Interviewer: The target is a NUDIX hydrolase from a Leptospiraceae bacterium.

Target sequence: MAPGFFQITLKVFLVNADRDLLVLRDAKQQCGDLPGGRLDPGEIYQPFTRSIERELREELGTRWKYRLIDTQQPCFVFPHFIQESDSEALGLAFRAEYLSGDLTLSDEHDRMEWVSLSDYDPRGYFPAYLVDAVLEFQKSYASGLRNGYEAD

Starting minibinder: GEEAKRRYMKRVAKNLITSLRQELKRGDMDSEAFEEFKSELEDFLEKLRENPSFEELKDELFKIIEQLAKRSKFPDYYKYLLKRAKRKLR

This is the structural model for those sequences.
């Protein structure tokens, strides 16, 4: 059996000072989504930060400030699915902190919400292939808060 | 706390204006309805800045979302949002 072929997608877990997570809604599929997306051709040869910054600029605009957290490696990896191409992907999870400013949605999304990390249930809003990633982040974030300093 | 709930209400109102703008751009909301709801949300944001009663602010926000649920092409989204807002602001 030949090795599998998988796309790479980056997803950004953007958290604000109230410990809320930014969730989006895919305008075409009408389901939960996170900022981010597939690597463009050639991007595998550059730091993830450049790809993350491109996705955040494209999807949330340029009139806001954020801080990327531990961008050397993803927080975790997860199985993902690309609906456009009906294909499997490897998801790479990254964390960012919202600092200030106005988010401006691209045409890809028609909603945005801030949801509490401590009691949000992604089931019923996110597609099944993203539910576990959101739950994993909630679990990982809760563990870090018990052992560390909360971001300002 | 009350300050966190006020920040939440402010975020919801601003994000609703974004949602209305996206609906208008896609042709899913007519311009008269858009201007009506946008005006109500802008008035709400001004009242929030003036620090009126929390219960009155909460009730006003719920009424706006309820009207969106009745009149929008996406009633399920606004019903979902209302449920979450009621839980957050209880």

Designer: Every structure and binding outcome here comes from computation rather than experiment.

Interviewer: What does K70E/Y80R do to the starting template?

Designer: It is predicted to be severely damaging. The binder's Tyr80, in helix 4, rests against the target's Tyr125, while Lys70, in helix 3, has no lasting contact. The variant has no reliable binding pose. Losing the aromatic contact is a plausible cause, but the two edits aren't separated.

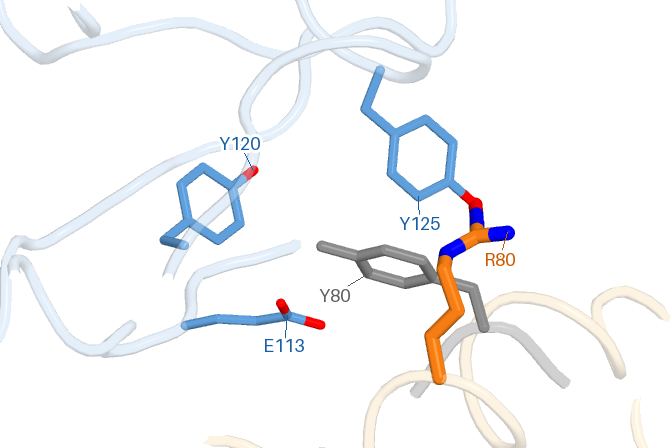
Y80R is shown near the target's Glu113, Tyr120 and Tyr125, with the old side chain gray, the new one orange and target residues blue. In every panel, a dashed line is a polar contact in that particular model; a bond that most other predictions lack is treated as absent in the text.

Interviewer: And S19N/Y77F?

Designer: Computed binding goes up, and this becomes the template. In helix 1, Asn19 keeps serine's contact with the target's Arg111 and adds a hydrogen bond to the Met112 backbone. In helix 4, Phe77 lies against the target's Arg25 and Glu113 as well as Arg111, which tyrosine already touched. The binder also shifts, losing its salt bridges to the target's Asp18, so neither edit can take sole credit.

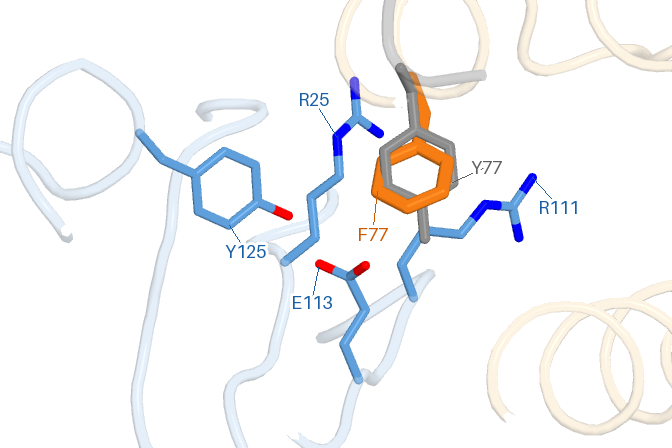
Y77F is shown with the target's Arg25, Arg111, Glu113 and Tyr125.

Interviewer: What about R26D?

Designer: It is predicted to impair binding heavily. Arg26, in helix 1, hydrogen-bonds to the backbone of the target's Leu105, Ser106 and His109; with aspartate, no dependable pose emerges. Aspartate is short, cannot donate those bonds, and may be repelled by the target's nearby Asp107 and Asp110.

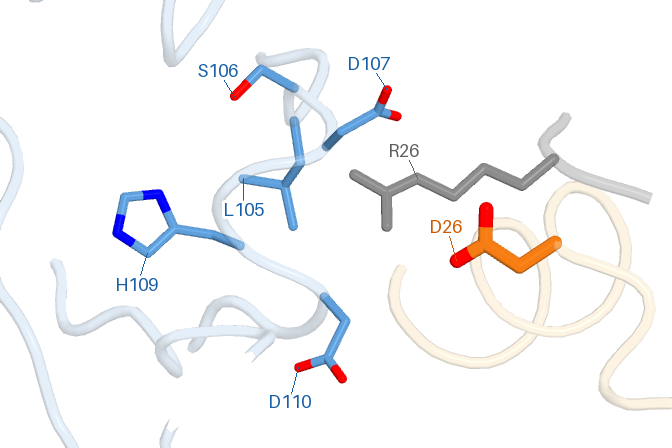
R26D is shown with the target's Leu105, Ser106, Asp107, His109 and Asp110.

Interviewer: How does E23Y/S72E fare?

Designer: Computed binding falls sharply. Glu23, in helix 1, forms a salt bridge with the target's Arg111. Tyrosine still touches that arginine and hydrogen-bonds to it, but offers no opposite charge. The binder's loop residue Ser72 only grazes Arg111, and Glu72 makes no stable contact. I suspect the lost charge pair, though either edit could contribute.

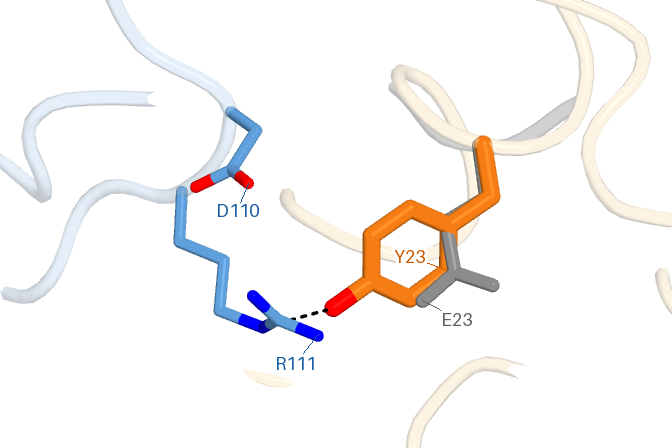
E23Y is shown with the target's Asp110 and Arg111.

Interviewer: What happens with Q22I?

Designer: It is predicted to be advantageous and joins the template. Gln22, in helix 1, hydrogen-bonds to the target's Leu103 backbone and touches Leu105. Isoleucine gives up that bond but nestles against Leu105, Asp110, Arg111 and Met112. A branched hydrocarbon probably suits the nonpolar leucine and methionine, enough to offset the binder's Arg26 losing two of its backbone bonds.

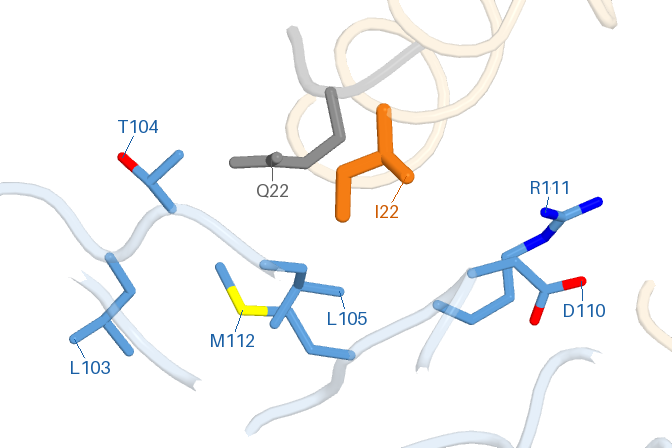
Q22I is shown with the target's Leu103, Thr104, Leu105, Asp110, Arg111 and Met112.

Interviewer: And K10A?

Designer: It is predicted to be tolerated, with essentially no change, so the template keeps lysine. Neither side chain at this helix 1 position holds a contact with the target. The binder's Arg11 and Lys88 lose contacts with the target's Ser116 and Asp119, respectively, at no evident cost.

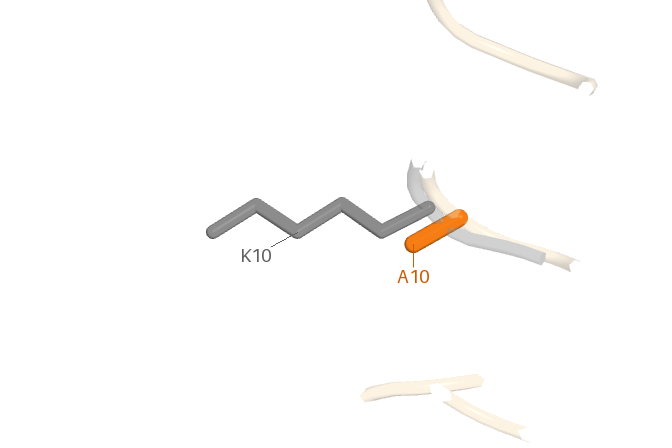
K10A is shown with no target residue close enough to draw.

Interviewer: What does the step with E23F give?

Designer: A steep drop in computed binding. Phenylalanine still leans on the target's Arg111, but the salt bridge is gone. This time the edit stands alone, and together with the tyrosine variant it suggests that a ring cannot replace the negative charge.

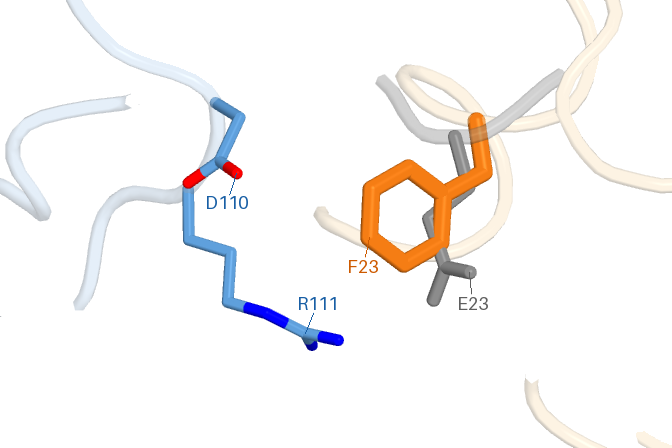
E23F is shown with the target's Asp110 and Arg111.

Interviewer: How about L81Y/R84Y?

Designer: That pair is predicted to impair binding and is left out. Both sit in helix 4. Position 81 only brushes the target's Glu113, as leucine or tyrosine. Arg84 forms a salt bridge with Glu113, whereas Tyr84 touches the target's Tyr120 and hydrogen-bonds to the Asp121 backbone. Those contacts may not repay the lost bridge, although the effect of Tyr81 is unresolved.

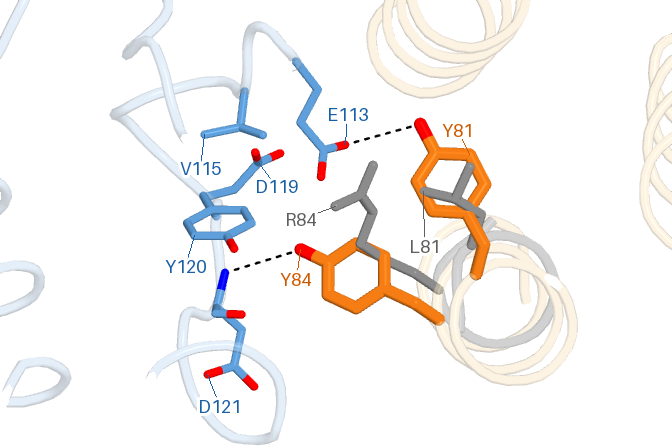
L81Y/R84Y is shown with the target's Glu113, Val115, Asp119, Tyr120 and Asp121.

Interviewer: And R7L?

Designer: Computed binding stays about level, and the edit isn't kept. In the starting design, Arg7 in helix 1 paired with the target's Asp18, but that bridge disappeared with S19N/Y77F. Now neither arginine nor leucine engages the target, which likely explains the indifference.

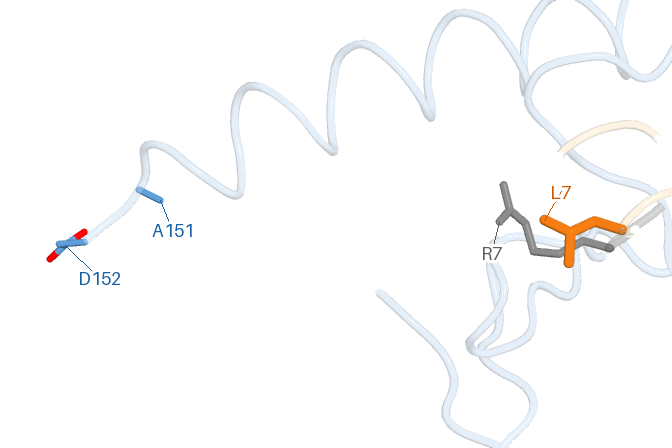
R7L is shown near the target's Ala151 and Asp152.

Interviewer: What comes of R11W/R26Q?

Designer: The combination is predicted to be very damaging. Arg11, in helix 1, forms a salt bridge with the target's Asp20 and lies against Trp114 and Ser116. In this template, the binder's Arg26 bonds to the target's Asp107 backbone and touches Asp110. The variant has no trustworthy pose, perhaps because both positive charges facing these acidic patches are removed.

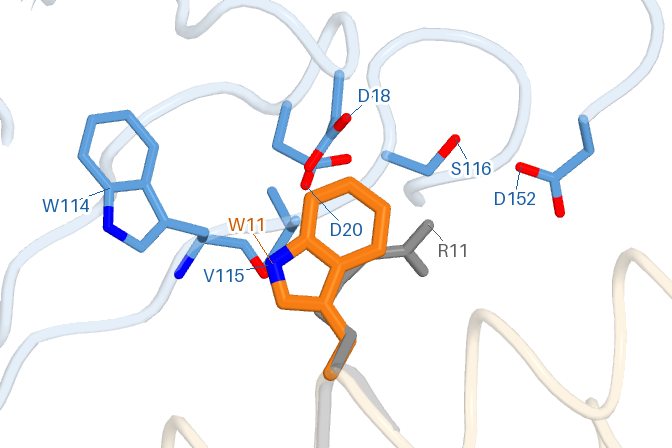
R11W, laid onto the template's pose, is shown with the target's Asp18, Asp20, Trp114, Val115, Ser116 and Asp152.

Interviewer: And R11H/R26W?

Designer: Computed binding again goes far down, and the pose is uncertain. Histidine is shorter than arginine and mostly neutral, so probably a poor partner for the target's Asp20. Tryptophan lacks the flexible reach and multiple hydrogen-bond donors of Arg26. The loss can't be divided between them.

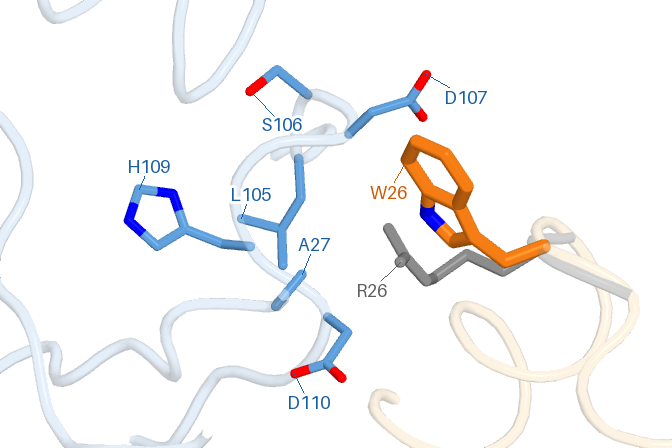
R26W, laid onto the template's pose, is shown with the target's Ala27, Leu105, Ser106, Asp107, His109 and Asp110.

Interviewer: What does Y80M do?

Designer: It is predicted to impair binding, so tyrosine stays. Methionine touches the target's Tyr125 just as Tyr80 does, so the contacts alone don't explain the decline. A flexible chain may fit that surface less well than tyrosine.

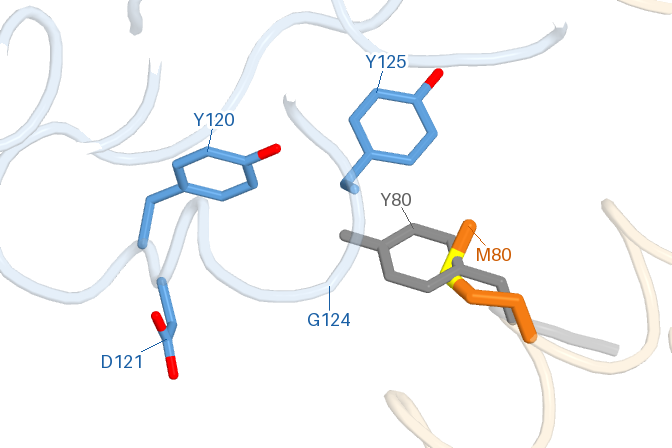
Y80M is shown with the target's Tyr120, Asp121, Gly124 and Tyr125.

Interviewer: What about F77R?

Designer: Computed binding drops a long way. Phe77 sits against the target's Arg25, Arg111, Glu113 and Tyr125, and with arginine there the binder finds no convincing placement. A neutral ring can lie along arginine side chains, whereas another positive charge is likely to be repelled, even with Glu113 nearby.

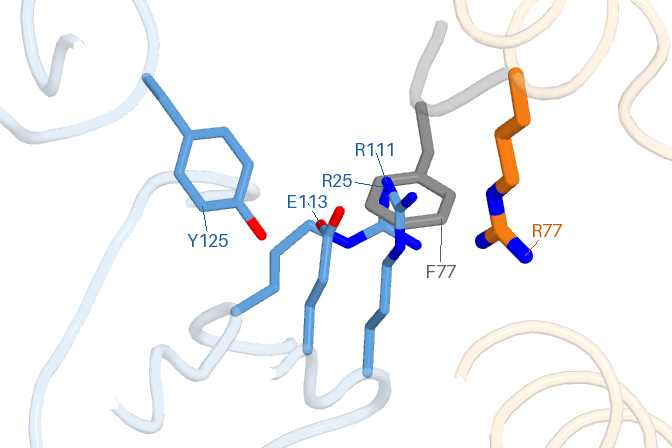
F77R is shown with the target's Arg25, Arg111, Glu113 and Tyr125.

Interviewer: And N15V?

Designer: It is predicted to be strongly damaging. Asn15, in helix 1, touches the target's Glu113 and hydrogen-bonds to the backbone of Trp114, in a strand. The valine variant has no reliable pose. Its side chain cannot hydrogen-bond, so it may cover a polar backbone group without satisfying it.

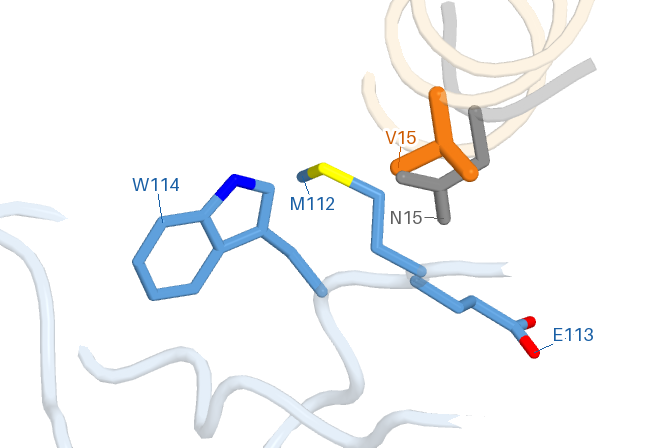
N15V is shown with the target's Met112, Glu113 and Trp114.

Interviewer: How does Y80F turn out?

Designer: Computed binding goes down, and the template is unchanged. Phenylalanine keeps the contact with the target's Tyr125 and adds Gly124, while the binder's Ile22 loses touch with the target's Arg111. Since methionine also falls short, tyrosine's hydroxyl may matter, but no hydrogen bond appears to confirm that.

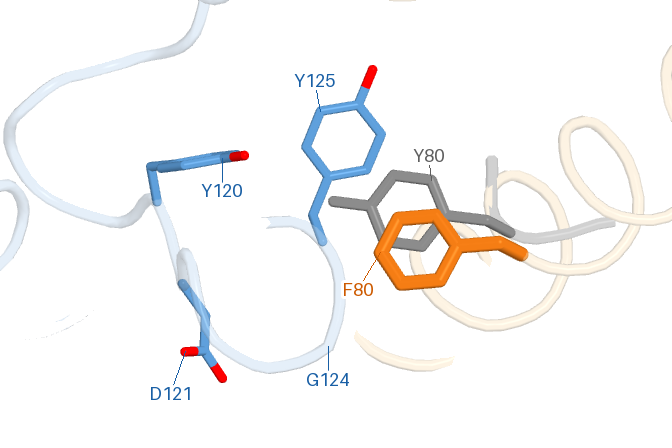
Y80F is shown with the target's Tyr120, Asp121, Gly124 and Tyr125.

Interviewer: And the step with N19D/R84F?

Designer: It is predicted to impair binding severely, leaving no credible pose. Asn19 hydrogen-bonds to the target's Met112 backbone, and aspartate lacks its amide donor. Phenylalanine cannot maintain the salt bridge from Arg84 to the target's Glu113. Either loss, or both, could be responsible.

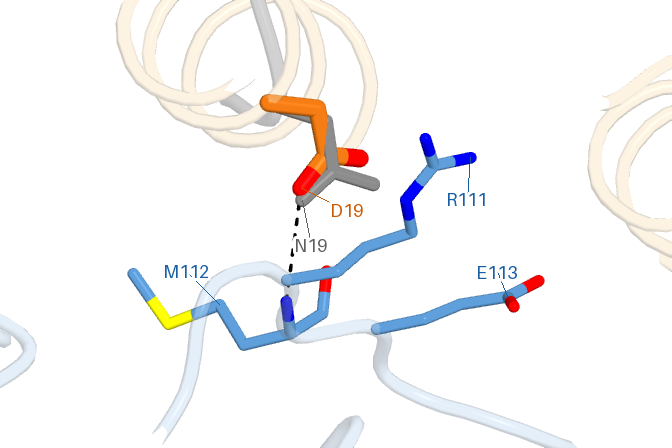
N19D is shown with the target's Arg111, Met112 and Glu113.

Interviewer: What about E23D?

Designer: It is predicted to improve binding and is carried into the template. Aspartate keeps the salt bridge to the target's Arg111 but no longer packs against it. The shorter acid may hold that charge pair with less flexibility. The binder's Arg26 also regains its bonds to the target's Leu105 and Ser106 backbone, but that happened with E23F too, so it cannot explain the gain by itself.

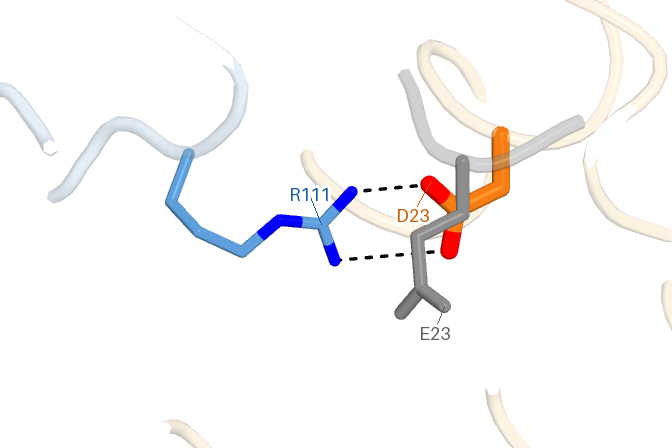
E23D is shown with the target's Arg111.

Interviewer: And R11F?

Designer: Computed binding goes down markedly, so arginine stays. Phenylalanine still lies against the target's Asp20, Trp114 and Val115, but loses the Ser116 contact and the Asp20 salt bridge. With much of the packing preserved, the missing charge is the likeliest cause, consistent with the tryptophan and histidine variants.

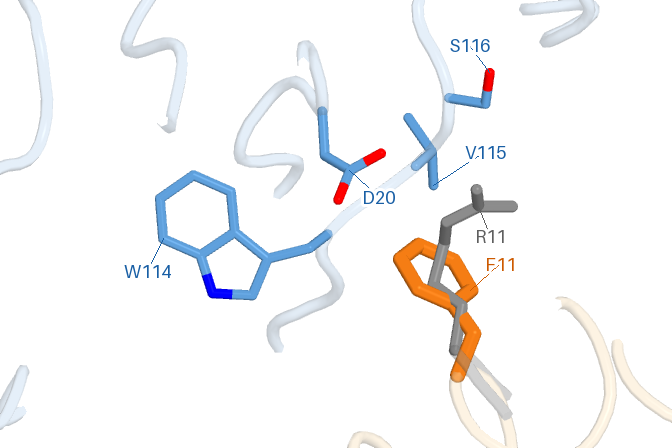
R11F is shown with the target's Asp20, Trp114, Val115 and Ser116.

Interviewer: Which design comes out best overall?

Designer: The one carrying S19N/Q22I/E23D/Y77F. Its predicted binding is far better than the starting design's, and its interface is modelled with confidence.

Final sequence: GEEAKRRYMKRVAKNLITNLRIDLKRGDMDSEAFEEFKSELEDFLEKLRENPSFEELKDELFKIIEQLAKRSKFPDFYKYLLKRAKRKLR

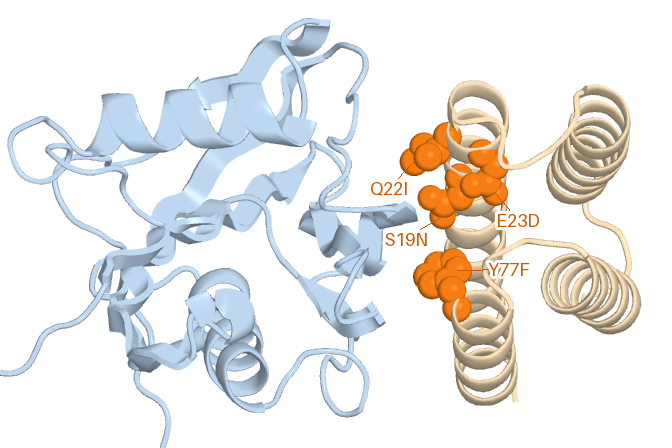
The final complex is shown with the target pale blue, the binder pale orange and side chains that differ from the start as orange spheres.

Interviewer: So what does this target want from a binder?

Designer: Along helix 1, the predictions favor matched charges and hydrogen bonds to the target's backbone. That means arginine at 11 for the target's Asp20, a short acid at 23 for Arg111, and arginine at 26 for the loop from Leu105 to His109. Asparagines at 15 and 19 bond to the backbone of the target's Trp114 and Met112, while nonpolar isoleucine at 22 covers Leu105 and Met112.

On helix 4, they favor phenylalanine at 77 against the target's Arg25 and Arg111, tyrosine at 80 against Tyr125, and probably arginine at 84 for Glu113. The evidence for positions 19 and 84, and for phenylalanine over tyrosine at 77, comes only from paired edits. Positions 7 and 10 tolerate the replacements tried.

The predictions argue against swapping the salt bridges for aromatic rings, putting an acid at 26 or a positive charge at 77, removing the amide at 15, or exchanging Tyr80 even for a close relative.